Computed Redesign of an Antibody Fv on a Lysine-Rich Strand Surface

The surface covered by the binder is a face of neighbouring β-strands, where apolar and aromatic side chains sit among many lysines, bordered by loops that carry a few acidic residues. It belongs to a Flavobacteriaceae protein annotated as nicotinic acid mononucleotide adenyltransferase, of which the chain used here may be a single domain. The binder is an antibody Fv with a heavy chain (HC) and a light chain (LC).

Target sequence: MKNLILIFAMLFTATLMAQNDKPLLEKEGDMVKATYYHDNGEIAQIGFYKDGKVHGKWKAYNLSGKKIAMGQYENGKKIGKWFFWTEDGTLNEVDYNDSRIVNVTKWKNSNPVVINK

Starting Fv, heavy then light chain: VH: EVQLLESGGGLVQPGGSLRLSCAASGFTFSDSDMGWVRQAPGKGLEWVSSINFHKGVTYYADSVKGRFTISRDNSKNTLYLQMNSLRAEDTAVYYCAKLYFLFLTLSFQYWGQGTLVTVSS VL: DIQMTQSPSSLSASVGDRVTITCRASQYIIDDLNWYQQKPGKAPKLLIYSASNLYSGVPSRFSGSGSGTDFTLTISSLQPEDFATYYCQQNENYPLTFGQGTKVEIK

This is the structural model for those sequences.
Amino acid sequence: MKNLILIFAMLFTATLMAQNDKPLLEKEGDMVKATYYHDNGEIAQIGFYKDGKVHGKWKAYNLSGKKIAMGQYENGKKIGKWFFWTEDGTLNEVDYNDSRIVNVTKWKNSNPVVINK
Amino acid sequence: EVQLLESGGGLVQPGGSLRLSCAASGFTFSDSDMGWVRQAPGKGLEWVSSINFHKGVTYYADSVKGRFTISRDNSKNTLYLQMNSLRAEDTAVYYCAKLYFLFLTLSFQYWGQGTLVTVSS
Amino acid sequence: DIQMTQSPSSLSASVGDRVTITCRASQYIIDDLNWYQQKPGKAPKLLIYSASNLYSGVPSRFSGSGSGTDFTLTISSLQPEDFATYYCQQNENYPLTFGQGTKVEIK
């Protein structure tokens, strides 16, 4: 549990610190869509800002272009279902309420493996 | 109006080569991800290759990897597909497509009319 | 690789019918799924992105639903211009893959 929480909490920050390329910013209604890139040109993250805070859906990708995280924010805080892929292909489905983990479900090749609390 | 116009298709013998071109207009080509999708006669759609606008990172289907090369020339608003070591199973209509993240899903947003490649003895 | 399996391969329907087409992914893809319409001799057109969002200009009789591995395209009241082949396509992982297609024919 603590190791999973630390990993999920650090994912976004570590990715942003590793990126030196300017993000592509596109206005979409009252939000801004932002695309961040790894140095090798792969997309690192894509998502939305509202009023200067992360808001709405966000996706993160590794250096090989594989999705490693997906979820949503409301006013800077994680909400609802988040999905994290580990290197071995395991999918962790994490339910958040106000950035706090409520439930975790693990999937391997479209089958649940472990349900953690 | 977005337009994508493919050219360079034709009849070629197995082992031969062709280069497809796709002339783009009606959008900022240099800011757009692009790709190729093919359709064998009477068959479904098969993704072939993509290239992103940021640093030109390329992706290939396993069936064409090592034989096909996607490239772009932003000064000419043109996408290319160099096809080498052609095989009978490469016979298809080849579509040029513009890719875009609609919301957060990469989608084939606009498509060209297609150009037919026939690989036959 | 993620395989996309559409069902049925073809169907016959009358104008005004409700039509349902299903798409199943071999791996969990959440909602990175698109639907395309292709008429004979024409290029495909995007209909639905992110499983359930209508692309600009697509009539509201089209709808998409599903998440994870099971997805559905529905046409609520079939019109003459809807007789076409429909494809689902996943964008979760490379290689990008399409379903085999579903041909909707006039009865």

Residues were numbered sequentially along each chain; binder residues carry the label HC or LC, and all others belong to the target. Every structure and every binding effect described here was computed, not measured, and may be mistaken.

In the starting model, the second heavy-chain loop lay over the acidic edge, with HC K55 paired to D21 and HC Y59 bonded to E42. The third heavy-chain loop crossed the strands, where HC F103 and HC L104 packed around F48 and K57. The light chain placed LC Y28 and LC I30 on an apolar patch (M70, F83, W85, L91) and LC D31, LC D32 and LC E92 beside K57, K59 and K67. This Fv was the first baseline.

The first round combined LC I30→P, LC D31→E and LC E92→D, all in light-chain loops facing the target. Predicted binding was unchanged, and the baseline stayed. Proline kept the packing of isoleucine on M70, F83 and W85, while both acid swaps kept their salt bridges, to K57 and K67. The likely reason is that each swap preserved the character of the side chain it replaced.

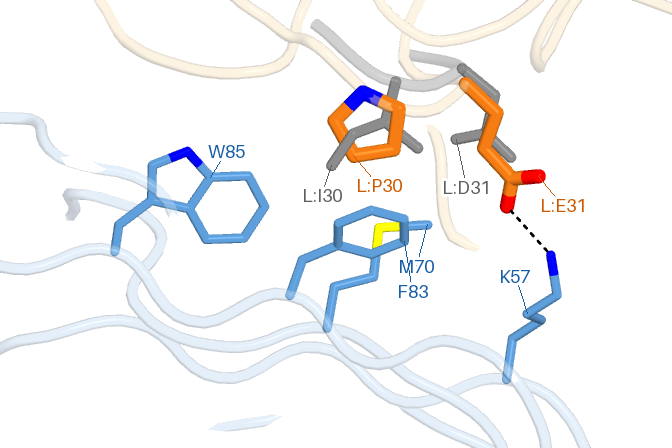
LC I30→P and LC D31→E beside target residues K57, M70, F83 and W85, with the old side chains gray, the new ones orange and the target's blue. Each close-up shows one of several predicted models, with close polar atoms joined by dashes; the text counts only contacts that most of the models share.

Next came HC L104→D together with LC N93→W. The pair brought a large predicted loss, so neither was kept. HC L104 had packed across I46, G47, F48, W58 and the flanking lysines, whereas LC N93 only grazed K66 and K67. Neither replacement settled into a reliable position in the model. An acid cannot restore leucine's apolar packing, which may explain much of the loss, although the tryptophan was not tested alone.

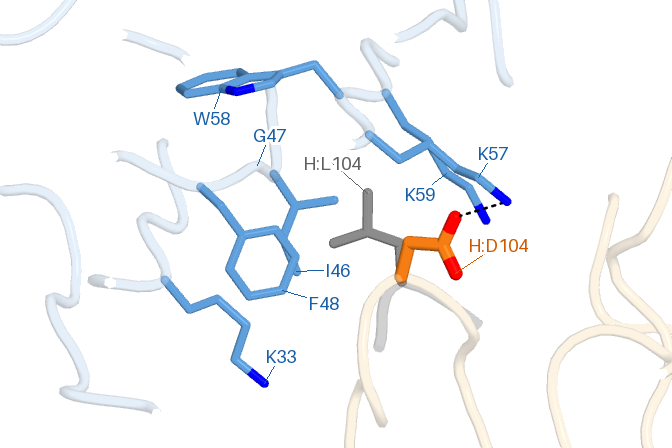
HC L104→D beside target residues I46, F48, K57, W58 and K59.

In the following round HC K55→H, HC Y100→N and LC Y28→F were introduced together, and the modelled interaction got weaker; the baseline stood. Histidine kept a hydrogen bond to D21 but lost the salt bridge and the bond to the backbone of D39. Asparagine gave up tyrosine's hydrogen bonds to E26 and K33, and phenylalanine kept L91 but not W107. The shorter, uncharged asparagine probably could not reach as tyrosine had, but the three effects cannot be separated.

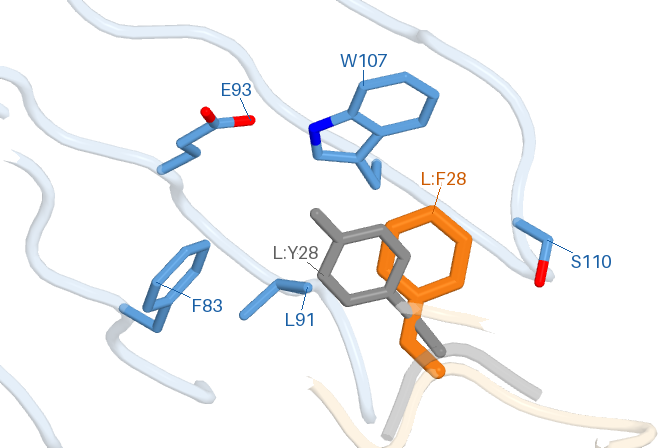
LC Y28→F beside target residues F83, L91, W107 and S110.

HC K55→G was then paired with LC E92→D. This was predicted to diminish binding severely, and both were dropped. Glycine has no side chain with which to replace lysine's links to D21 and D39, and neither new residue was placed with confidence. The acid swap had been harmless in the first round's combination, so the glycine is the likelier cause.

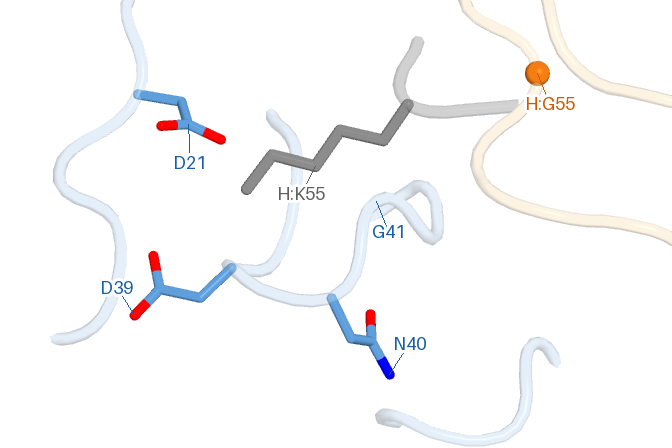
HC K55→G, laid onto the baseline's pose, beside target residues D21, D39, N40 and G41.

Another round joined LC Y28→F to LC I30→P. Predicted binding was improved, and both swaps entered the baseline. Phenylalanine packed on F83 and L91, and proline stayed on M70 and W85, although backbone hydrogen bonds from LC Y28 and LC S26 to S110 disappeared. Losing tyrosine's hydroxyl may suit this apolar patch, but the contacts do not clearly account for the gain, and the pair was not split.

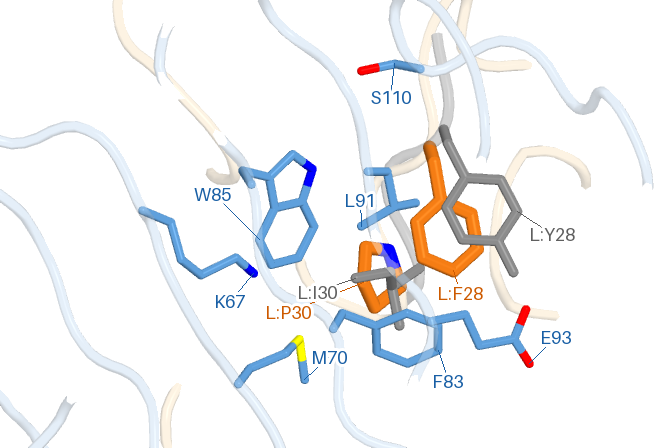
LC Y28→F and LC I30→P beside target residues M70, F83, W85 and L91.

HC F103→D, in the third heavy-chain loop, was tested alone. It gave a predicted gain and was carried forward. The phenylalanine had packed on F48 and K57; the aspartate instead formed a salt bridge with K57, and its backbone also bonded to that lysine. The simplest inference is that a negative charge answers the lysine better than an aromatic ring does. As the only change, this swap can take the credit for the computed improvement.

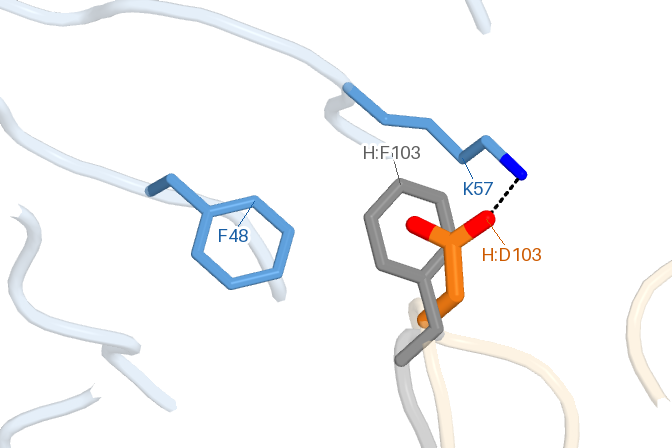
HC F103→D beside target residues F48 and K57.

Two positions along the same loop, HC T105→N left predicted binding level with the baseline, which was retained. The threonine had only brushed K59, and the asparagine made a hydrogen bond to it. One more polar contact at this lysine apparently added little, perhaps because LC D32 and HC L104 already engaged it.

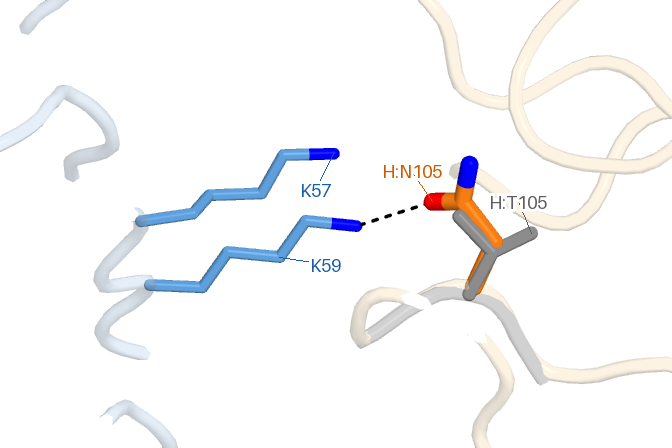
HC T105→N beside target residues K57 and K59.

LC D31→E was then examined by itself. No change in binding was predicted, and the aspartate remained. The longer glutamate kept the salt bridge with K57 and added packing on K57 and M70, while HC D103 lost its backbone hydrogen bond to K57. Since the charge was the same, a similar result is unsurprising.

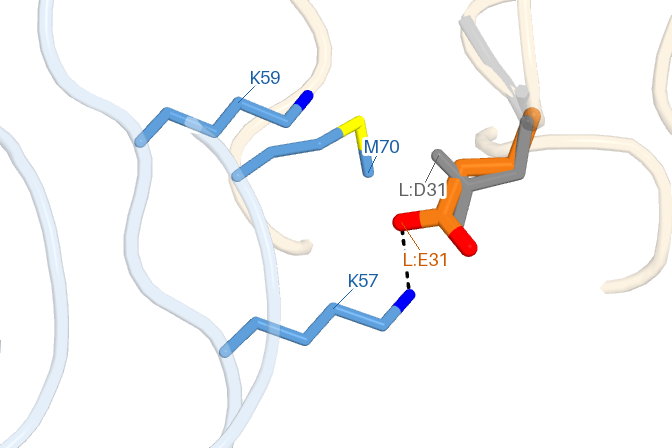
LC D31→E beside target residues K57, K59 and M70.

A broader round brought HC F53→Y, HC V57→Y and LC N93→D. The modelled interaction became weaker, and all three were set aside. On paper the contacts had grown: HC Y53 touched Y37 as well as L24, HC Y57 spread over N40, G41 and E42, and LC D93 formed a salt bridge with K66. These contacts do not explain the loss, nor do they show which swap was responsible.

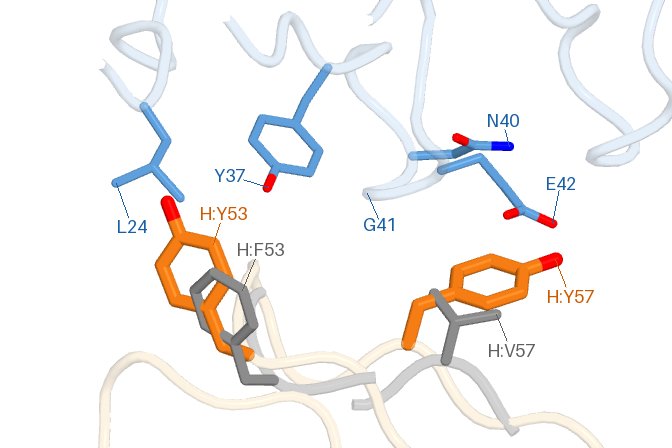
HC F53→Y and HC V57→Y beside target residues L24, Y37, N40, G41 and E42.

HC K55→G returned, this time with LC F28→Y, which restored the original tyrosine. A large predicted loss followed, and the baseline held. Glycine again lost lysine's hold on D39 and G41, and nearby HC N52, HC F53 and HC H54 lost contacts too. The tyrosine still packed on F83 and L91 and regained W107. Glycine is the swap shared with the earlier severe loss, so the missing lysine side chain is the more probable cause.

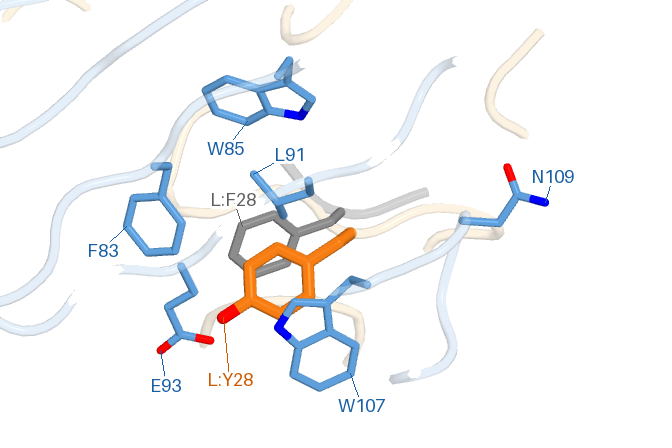
LC F28→Y beside target residues F83, W85, L91 and W107.

With HC H54→W and HC V57→Y, predicted binding was reduced, and neither swap was adopted. The tryptophan packed on D21 and Y37 but left G41, where the histidine had rested; HC Y57 again covered N40, G41 and E42 and now bonded to E42. Extra bulk may fit poorly around G41. HC V57→Y had now featured in two losing combinations, which is grounds for suspicion rather than proof.

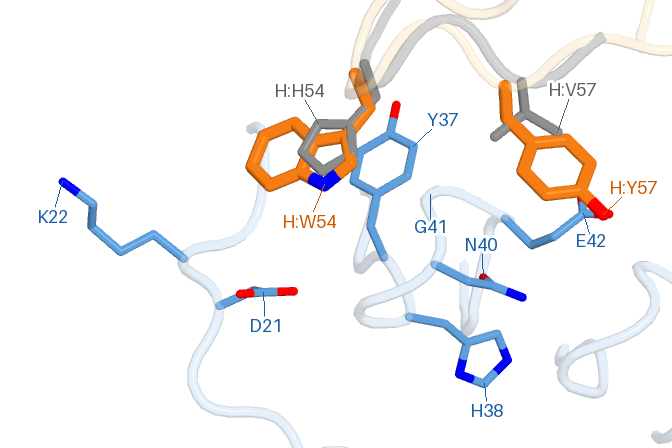
HC H54→W and HC V57→Y beside target residues D21, Y37, N40, G41 and E42.

HC H54→Q was combined with HC T105→Y, and the pair was predicted to weaken binding greatly; the baseline was unchanged. Glutamine kept Y37 but lost G41. HC Y105 packed on K57 and K59 and bonded to K57, while the salt bridge from LC D31 to K57 vanished. The large tyrosine may have disturbed that charge pairing, though the glutamine could equally have contributed.

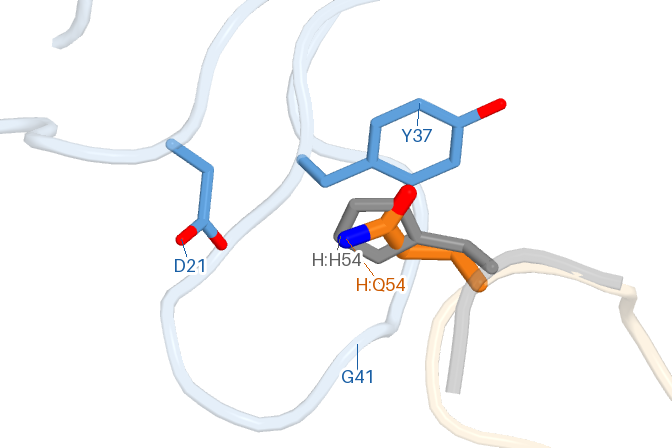
HC H54→Q beside target residues D21, Y37 and G41.

The next round made three swaps, HC L104→T, LC N91→D and LC E92→H. Together they were predicted to boost binding, and all three joined the baseline. The threonine gave up some of leucine's packing but kept I46, F48, K57 and K59, and added a hydrogen bond to K59. LC D91 formed a salt bridge with K67 where asparagine had made no steady contact, while LC H92 exchanged its predecessor's salt bridge for packing on K67 and W85. Moving the acid from 92 to 91 kept a negative charge beside K67, which may have helped, but no single swap can be credited.

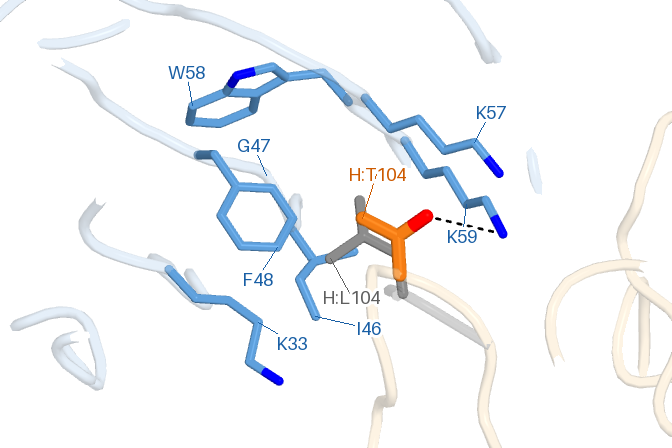
HC L104→T beside target residues I46, G47, F48, K57, W58 and K59.

LC D91→E was tried on that design. Predicted binding was essentially the same, so the aspartate stayed. Glutamate kept K67 and reached K59 as well, but HC T104 lost its side-chain hydrogen bond to K59 and LC N93 its bond to the backbone of K67. These gains and losses plausibly offset one another.

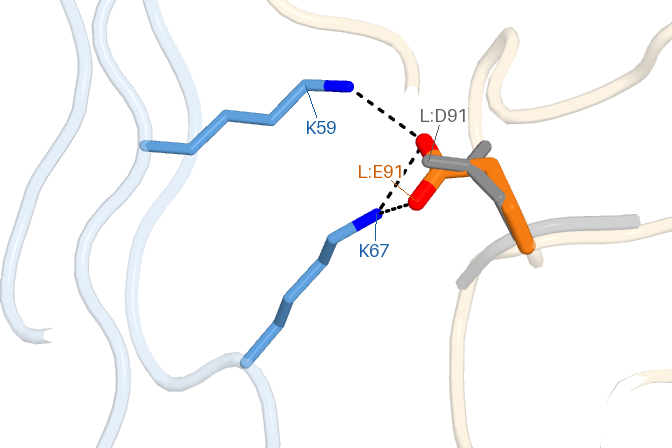
LC D91→E beside target residues K59 and K67.

The best design overall was therefore the baseline carrying HC F103→D, HC L104→T, LC Y28→F, LC I30→P, LC N91→D and LC E92→H. Its predicted advantage over the starting Fv was large.

Final Fv, heavy then light chain: VH: EVQLLESGGGLVQPGGSLRLSCAASGFTFSDSDMGWVRQAPGKGLEWVSSINFHKGVTYYADSVKGRFTISRDNSKNTLYLQMNSLRAEDTAVYYCAKLYFLDTTLSFQYWGQGTLVTVSS VL: DIQMTQSPSSLSASVGDRVTITCRASQFIPDDLNWYQQKPGKAPKLLIYSASNLYSGVPSRFSGSGSGTDFTLTISSLQPEDFATYYCQQDHNYPLTFGQGTKVEIK

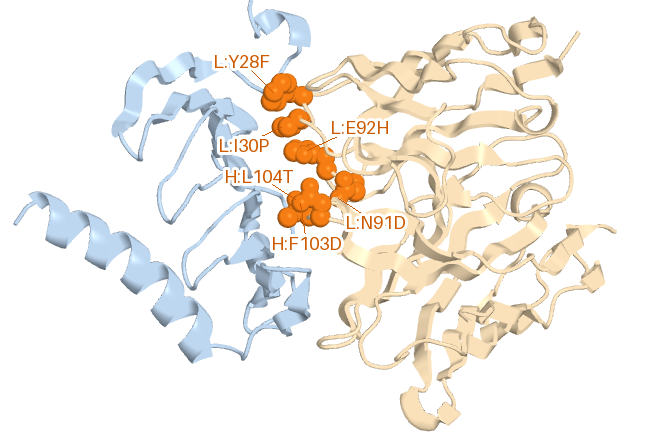
The whole final complex, with the target pale blue, the binder pale orange and the side chains that differ from the start shown as orange spheres.

Taken together, the predictions favor a binder that matches the charges of this surface and keeps its apolar patches covered. K57, K59 and K67 call for acids: HC D103 had the clearest support, LC D31 and LC D91 tolerated glutamate, and LC D32 held its salt bridges throughout without being varied. Position LC 92 need not be acidic when LC 91 is. At the opposite edge, HC K55 should keep a long, positively charged side chain near D21 and D39; glycine there accompanied both severe losses in which it appeared. HC Y100, bonded to E26 and K33, is probably worth keeping, though its replacement was never isolated. HC 104 favors a side chain that can still pack among I46, F48 and the lysines: threonine did so within a winning set, while aspartate appeared in a failing one. Near M70, F83, W85 and L91, the predictions favor apolar LC F28 and LC P30 as a pair. Larger side chains at HC 57, and replacements of HC H54, are best avoided for now, because they appeared only in losing combinations, even where they added contacts.